The binder, a nanobody of 120 residues, covered a surface of a BrnT family toxin made up of a helix, the loop following it, and neighbouring strands and turns. Aromatic and aliphatic side chains lay there alongside several charged ones.

Target sequence: MKVETTLYGIRFEWDSEKAATNLRKHGVSFEIAREAFFDPFVRVVEASGENEARDALIGMTREGRLLFVVHIEHTDEIFRLISARPATVAERRLYEDG

Starting nanobody sequence: DVQLVESGGGLVQPGGSLRLSCAASGDTSNLFSLGWYRQAPGKQRELVATISIIGFIKYADSVKGRFTISRDNAKNTVYLQMNSLRPEDTAVYYCNAKFWVRGLSAEDYWGQGTLVTVSS

Predicted structure:
Amino acid sequence: MKVETTLYGIRFEWDSEKAATNLRKHGVSFEIAREAFFDPFVRVVEASGENEARDALIGMTREGRLLFVVHIEHTDEIFRLISARPATVAERRLYEDG
Amino acid sequence: DVQLVESGGGLVQPGGSLRLSCAASGDTSNLFSLGWYRQAPGKQRELVATISIIGFIKYADSVKGRFTISRDNAKNTVYLQMNSLRPEDTAVYYCNAKFWVRGLSAEDYWGQGTLVTVSS
């Protein structure tokens, strides 16, 4: 089931079952993961291999959680969330080196 | 088009205070971050403080506890309260605005700068 939400004028969507699985697996809700998109110091990296249109970001939530968020941009202002989890030590270093 | 207008700079003695303001005007629909950078003579421009539309705040280590950033969302105005000023805070202070563009890229806009001089 597709969920559509908006945060500060930016549109997000996700599959409700993937969001539930992600929360159980990683402890991160997709509602919270949206916040990382508004980190002024966000780092955009490629999340997966050559055969996918997926990107990732490393970004901080309002409450200070650093997340790795895999997403697809369907249009300039719509982001489909695929997964979200706490950043690894290596990913935190990448974010801090920026 | 976006315009950023800074004010509040000046000459102040060590230990003194100043309050900087920056108003963003024009098309602000994709504005997501406002902040302050500074540049001392012979140095590179450095971050002082930022505040995002979601309330994320970051300070440079050198100003933590002395400077406070705040924002009036209704007016698209950002403020920097500078307390306990030191000679090393002397610099031109620039307002910065970040806007969304495609692919999570941000576009930066800069004000003209306002000079802060901390001297006896």

All structures and binding effects described here were computed, and none was measured. Residues were numbered sequentially along each chain, without an antibody numbering scheme. Each mutant carried one substitution in the nanobody and was compared with the template, meaning the best design up to that point. The starting sequence was the first template.

## Mutant 1: R102→L

Scoring of R102→L against the target placed it below the template in predicted binding. In CDR3, R102 had rested against target D76, whereas the leucine mutant could not be docked with confidence. Removing a positive charge beside an acidic residue may have been responsible. Arginine was retained.

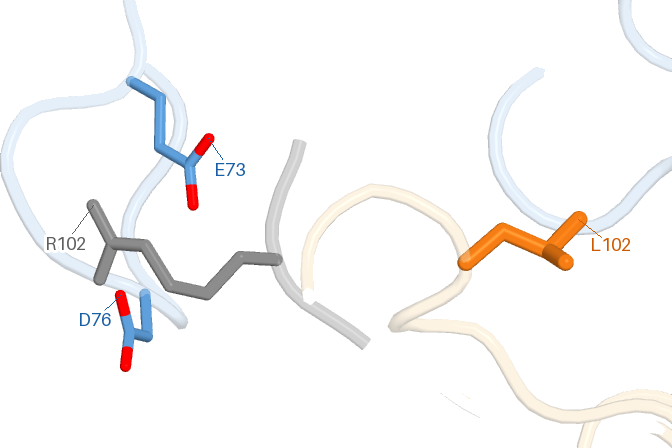
R102→L laid onto the template's pose near target E73 and D76, with the old side chain in gray, the new one in orange and target residues in blue. Dashes in these pictures mark polar contacts in a single prediction; the text goes by what most predictions agree on, which may be fewer bonds.

## Mutant 2: K58→H

With K58→H, affinity for the target was expected to decrease. K58 of CDR2 had lain against the ring of target F41, and no reliable pose emerged with histidine. The long, flexible lysine chain perhaps followed the aromatic surface in a way that a shorter, stiffer imidazole side chain could not. The template was unchanged.

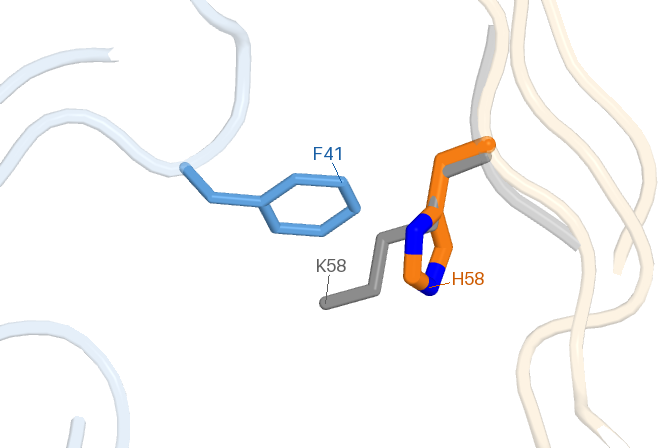
K58→H beside target F41.

## Mutant 3: W100→I

Carrying W100→I, the binder was impaired in modelled binding relative to the template. The CDR3 tryptophan had spanned a hydrophobic patch formed by target I10, F37, F38 and F79. The isoleucine mutant had no dependable binding geometry, possibly because its short, branched side chain lacked the necessary reach. The substitution was dropped.

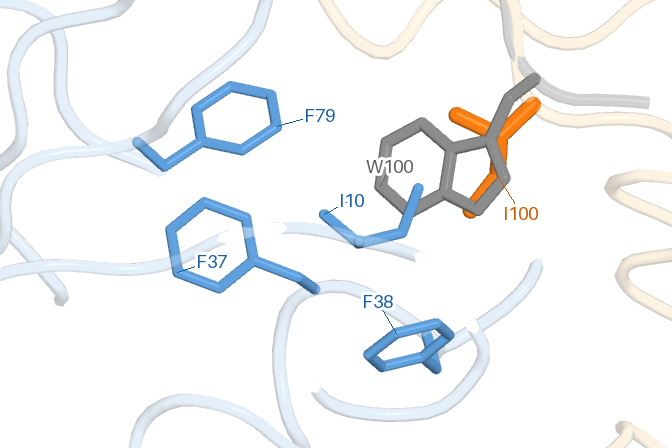
W100→I with target I10, F37, F38 and F79.

## Mutant 4: T50→F

T50→F ranked below the template in predicted binding. T50, in CDR2, had touched target F41, which was also flanked by nanobody L47, F56 and K58. The mutant's placement was uncertain, and a plausible reading was that this enclosure had no room for another ring. Threonine was kept.

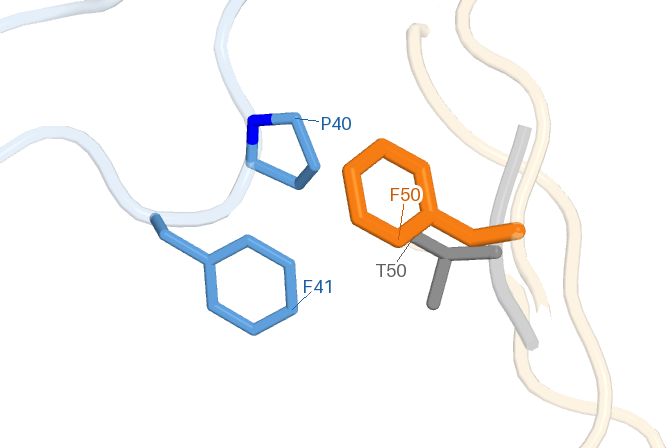
T50→F near target P40 and F41.

## Mutant 5: N30→R

With N30→R, affinity was predicted to increase. The CDR1 asparagine had only grazed target E77, but arginine formed a salt bridge with it. The added length and positive charge apparently turned a marginal contact into a useful one. This mutant became the template.

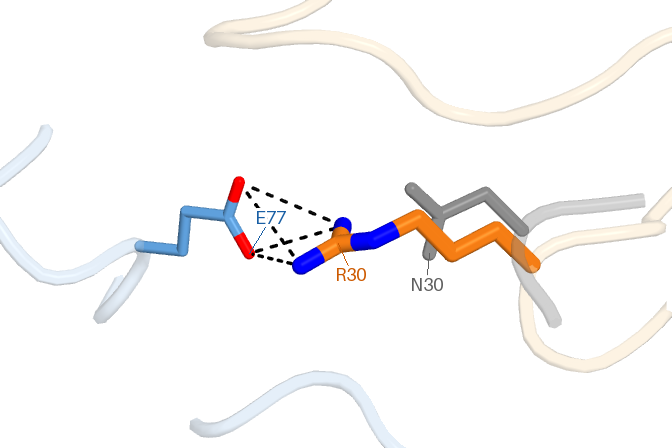
N30→R beside target E77.

## Mutant 6: W100→F

Carrying W100→F, the binder was essentially unchanged in computed binding. In the current template, W100 contacted target I10, F37 and F79, while phenylalanine contacted I10 and F38. The smaller ring thus traded one part of the patch for another, suggesting that the indole itself was dispensable. With no clear gain, the template stood.

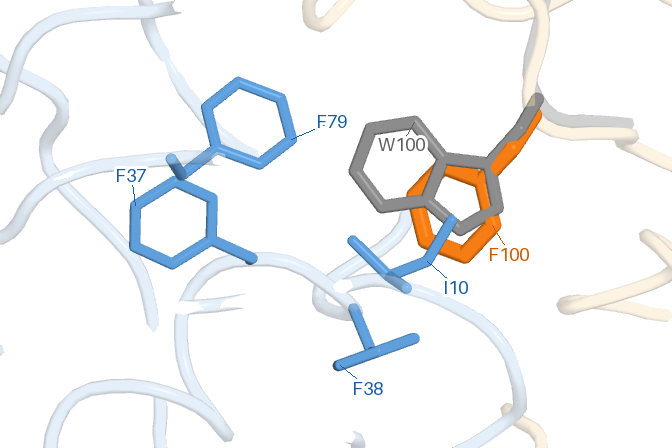
W100→F among target I10, F37, F38 and F79.

## Mutant 7: S33→P

Scoring of S33→P put its predicted binding far below that of the template. S33 of CDR1 had sat against target P40, and the mutant yielded no trustworthy complex. Proline removes a backbone amide hydrogen and restricts the chain's conformation, either of which could have distorted this close approach. Serine was retained.

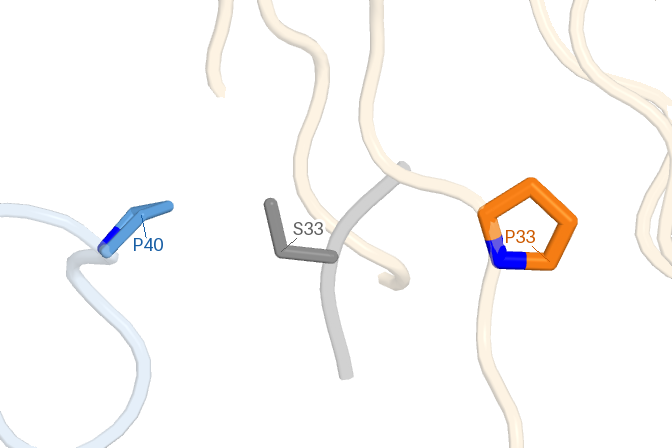
S33→P laid onto the template's pose at target P40.

## Mutant 8: S52→H

With S52→H, a large decrease in affinity was expected. This CDR2 serine had also bordered target P40, and the histidine mutant could not be positioned reliably. An imidazole ring was probably too bulky for a place where the target loop came so near the nanobody. The substitution was discarded.

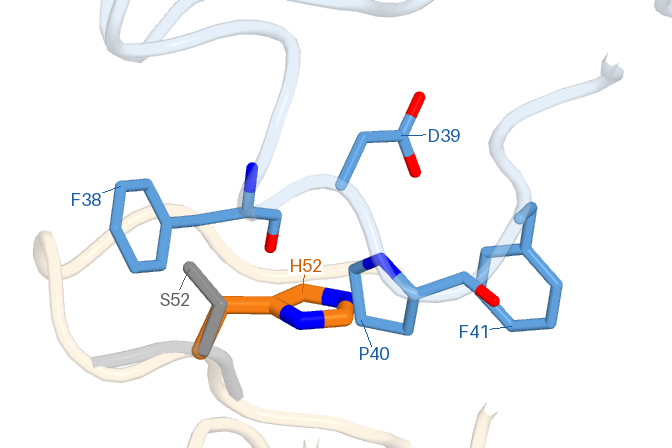
S52→H laid onto the template's pose beside target F38, D39, P40 and F41.

## Mutant 9: I54→Y

Carrying I54→Y, the binder was predicted to bind less well than the template. I54 of CDR2 had nestled among target Y8, E35, F38 and R62, with a hydrogen bond from its backbone to R62. Tyrosine left the binding mode unresolved, consistent with a recess too small for a phenol ring. The template did not change.

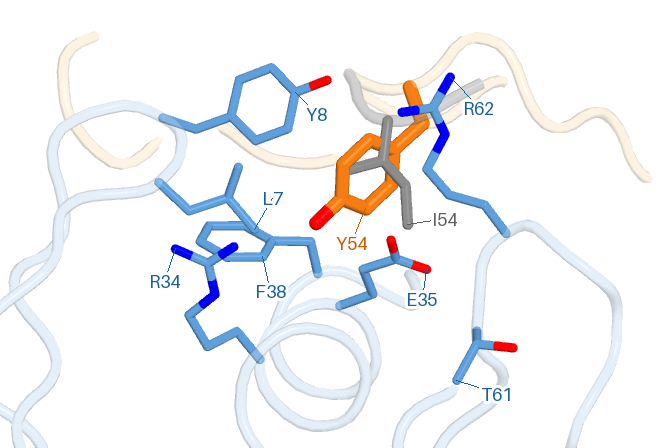
I54→Y with surrounding target residues including Y8, E35, F38 and R62.

## Mutant 10: W100→R

W100→R ranked above the template in modelled binding. Arginine kept the tryptophan's contact with target I10, gave up the packing against F37 and F79, and donated a hydrogen bond to the backbone of F37. Nanobody F32 meanwhile shifted from target F38 to P40.

Arginine can lay its aliphatic stem along a nonpolar surface while its tip reaches a polar group, which may have suited this site. Its charge might also have complemented the generally acidic surroundings, although it formed no salt bridge. The mutant became the new template.

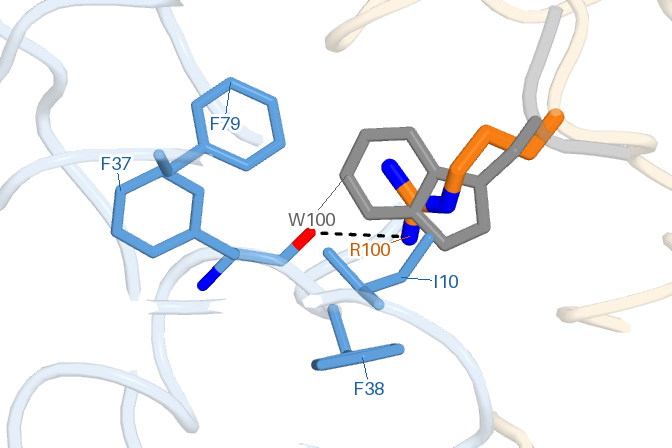
W100→R with target I10, F37, F38 and F79.

## Mutant 11: I54→Q

With I54→Q, affinity was predicted to fall. Glutamine preserved the contacts with target Y8, E35, F38 and R62 and the backbone hydrogen bond to R62, and it added a hydrogen bond to the backbone of E35. That bond perhaps failed to repay the cost of taking a flexible, polar side chain out of water and confining it beside aromatic rings. Glutamine was not adopted.

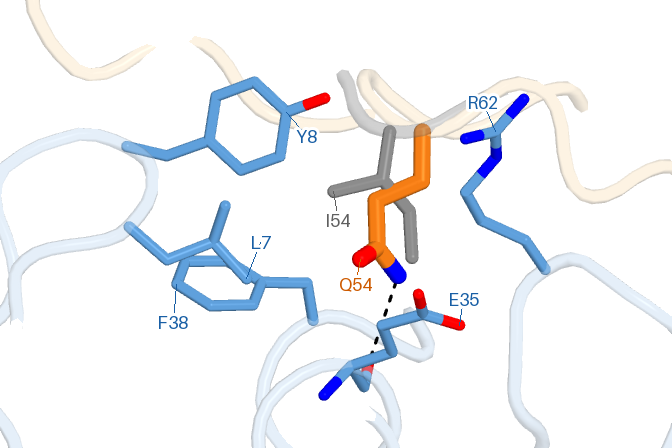
I54→Q near target L7, Y8, E35, F38 and R62.

## Mutant 12: R100→Y

Carrying R100→Y, the binder was severely impaired in computed binding relative to the template. Arginine had touched target I10 and hydrogen-bonded to the F37 backbone. Tyrosine lay against I10, F37 and F38 and bonded to the backbones of both phenylalanines, and nanobody F32 regained target F38.

These richer contacts did not explain the decline. They did suggest that a hydrogen bond to F37 was not enough to account for the advantage of arginine, which was retained.

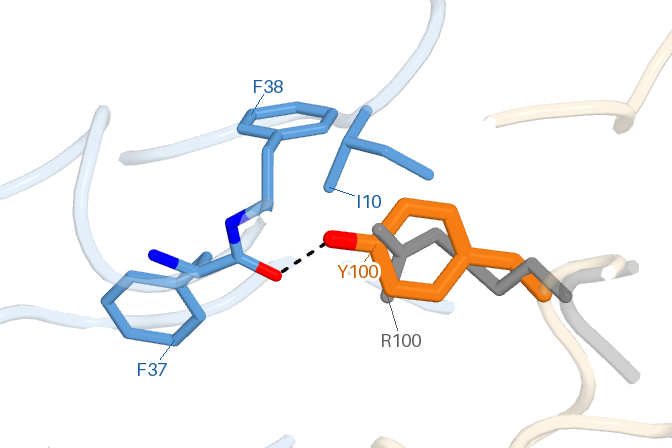
R100→Y with target I10, F37 and F38.

## Mutant 13: L104→T

Scoring of L104→T placed its predicted binding below the template's. The CDR3 leucine had occupied a hydrophobic pocket lined by target F37, V44, L57 and F79. Threonine no longer reached L57, although nanobody F32 gained contact with target F38. A shorter side chain bearing a hydroxyl probably filled this nonpolar pocket less well, and the template stood.

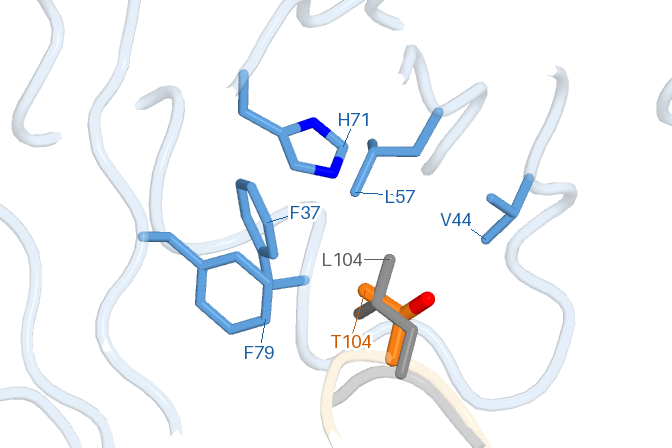
L104→T among target F37, V44, L57, H71 and F79.

## Mutant 14: G103→L

With G103→L, affinity was expected to decrease. The backbone of G103, in CDR3, had been hydrogen-bonded to target E73. Leucine lost that bond and instead leaned on E73, E77 and F79, while the bond between nanobody R100 and the target F37 backbone also disappeared. Adding a side chain may have displaced a loop that relied on glycine's small size and flexibility. Glycine was kept.

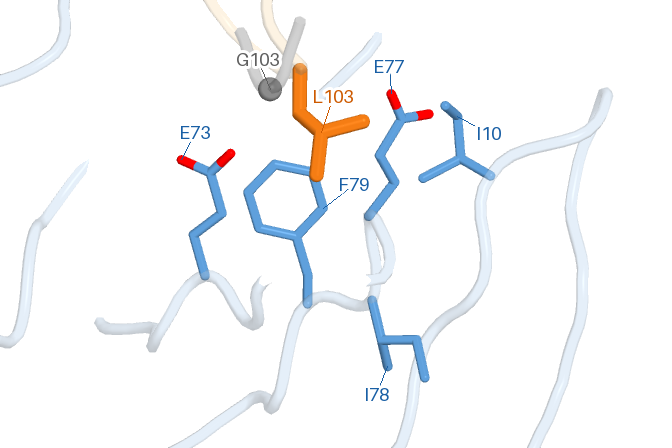
G103→L near target I10, E73, E77, I78 and F79.

## Mutant 15: L104→A

Carrying L104→A, the binder was weaker than the template in modelled binding. Alanine touched only target F37, abandoning the leucine's contacts with V44, L57 and F79, and nanobody F32 again picked up target F38. Since alanine is nonpolar, this result and the threonine mutant together implied that the pocket needed hydrophobic volume. Leucine remained in place.

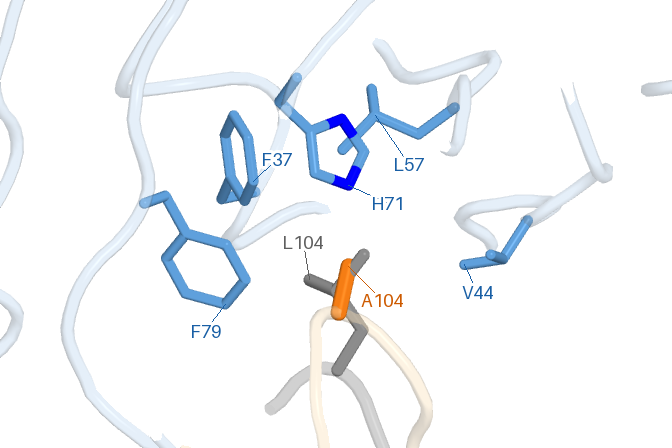
L104→A among target F37, V44, L57, H71 and F79.

## Mutant 16: R100→M

R100→M ranked below the template in predicted binding. Methionine lost the arginine's hydrogen bond to the F37 backbone but spread across target I10, F37, F38 and F79. Nanobody F32 and F56 also gained contacts with target F38 and F41, respectively. As with tyrosine, wider packing did not compensate for replacing arginine, which hinted that the charged guanidinium group mattered. The template was unchanged.

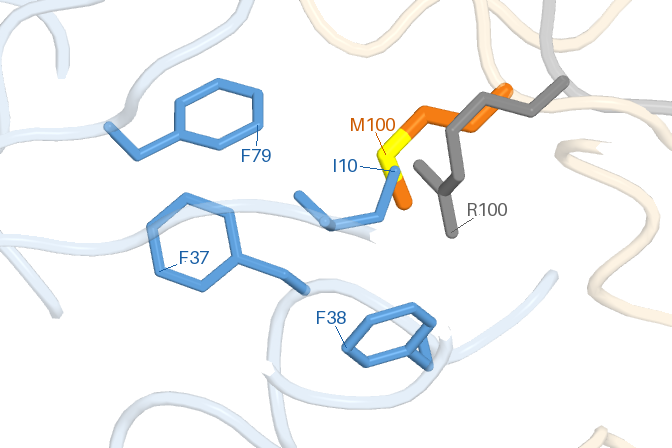
R100→M with target I10, F37, F38 and F79.

## Mutant 17: F56→W

With F56→W, affinity was predicted to rise. The CDR2 phenylalanine had contacted target P40 and M60, and tryptophan kept both while extending to D39, F41 and R62. Elsewhere, nanobody F32 gained target F38, and nanobody S52 lost target P40. The broader indole seemed to make fuller use of the surface between the P40 loop and the M60 strand. This mutant was taken forward as the template.

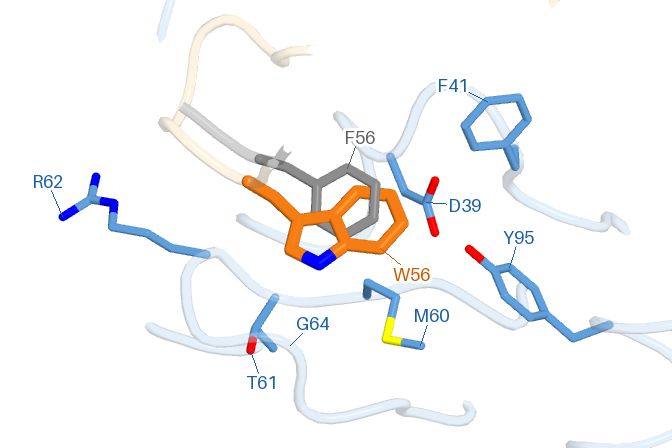
F56→W with target residues including D39, F41, M60 and R62.

## Mutant 18: I54→V

Carrying I54→V, the binder was improved in computed binding relative to the template. Valine made the same contacts as isoleucine, with target Y8, E35, F38 and R62, and kept the backbone hydrogen bond to R62. The contacts therefore did not account for the gain, though one fewer carbon may have eased crowding while preserving a branched, nonpolar shape. The mutant became the template.

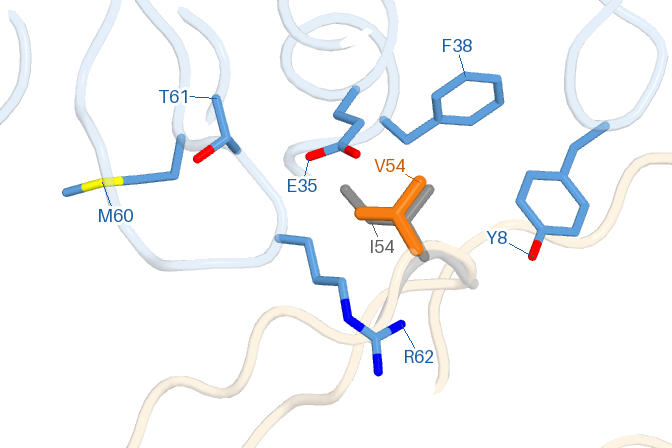
I54→V with target residues including Y8, E35, F38 and R62.

## Mutant 19: V54→Y

Scoring of V54→Y placed it far below the template in predicted binding. Valine had fitted among target Y8, E35, F38 and R62, whereas tyrosine once more gave no credible pose. The same failure in two different templates supported the inference that this recess could not take a large ring. Valine was retained.

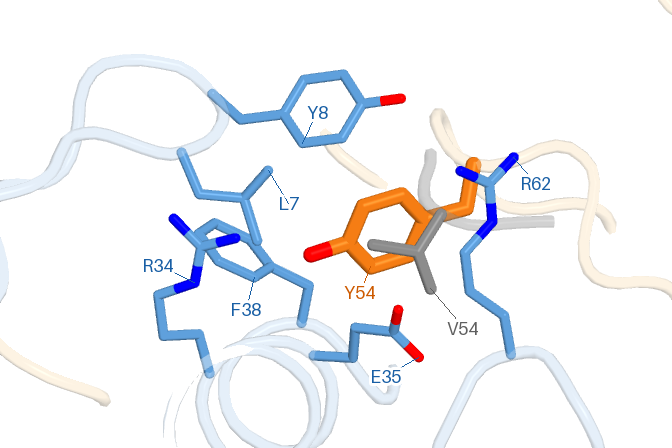
V54→Y with target residues including Y8, E35, F38 and R62.

## Final design and target preferences

The best design overall was mutant 18, which carried N30→R/I54→V/F56→W/W100→R. Its predicted binding was far better than that of the starting nanobody, and its interface was modelled with confidence.

Final nanobody sequence: DVQLVESGGGLVQPGGSLRLSCAASGDTSRLFSLGWYRQAPGKQRELVATISIVGWIKYADSVKGRFTISRDNAKNTVYLQMNSLRPEDTAVYYCNAKFRVRGLSAEDYWGQGTLVTVSS

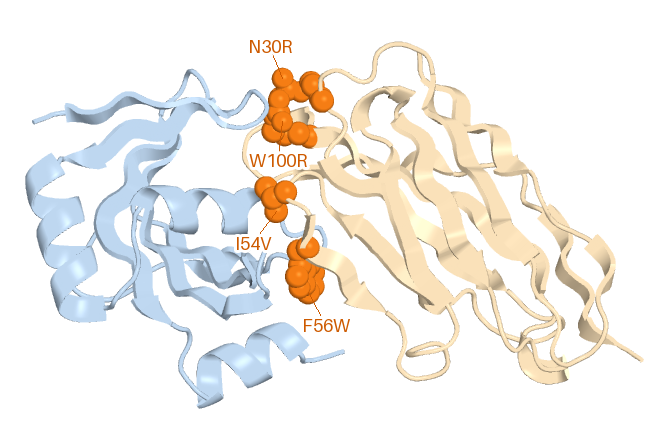
The whole final complex, with the target in pale blue, the binder in pale orange and the side chains that differ from the start as orange spheres.

Around target P40 and F41, the predictions favored a close fit. Nanobody F32, S33, W56 and K98 met P40, while L47, T50, W56 and K58 surrounded F41. Extra bulk helped at position 56, where tryptophan also reached target M60 and R62. Next to nanobody I53, position 54 was best served by a compact, nonpolar valine, whose backbone bonded to target R62. The pocket formed by target F37, V44, L57 and F79 favored a full-sized leucine at position 104, preceded by glycine.

The predictions also favored arginine at nanobody positions 30, 100 and 102. In the final model, both R30 and R102 formed salt bridges with target E77. R100 rested on target I10 without its earlier hydrogen bond, so the basis of its advantage remained uncertain.

They disfavored proline at nanobody position 33, the rings tried at 50, 52, 54 and 58, glutamine at 54, leucine at 102 or 103, smaller residues at 104 and uncharged replacements for R100. Additional contacts were an unreliable guide, since several mutants gained them and still lost predicted affinity.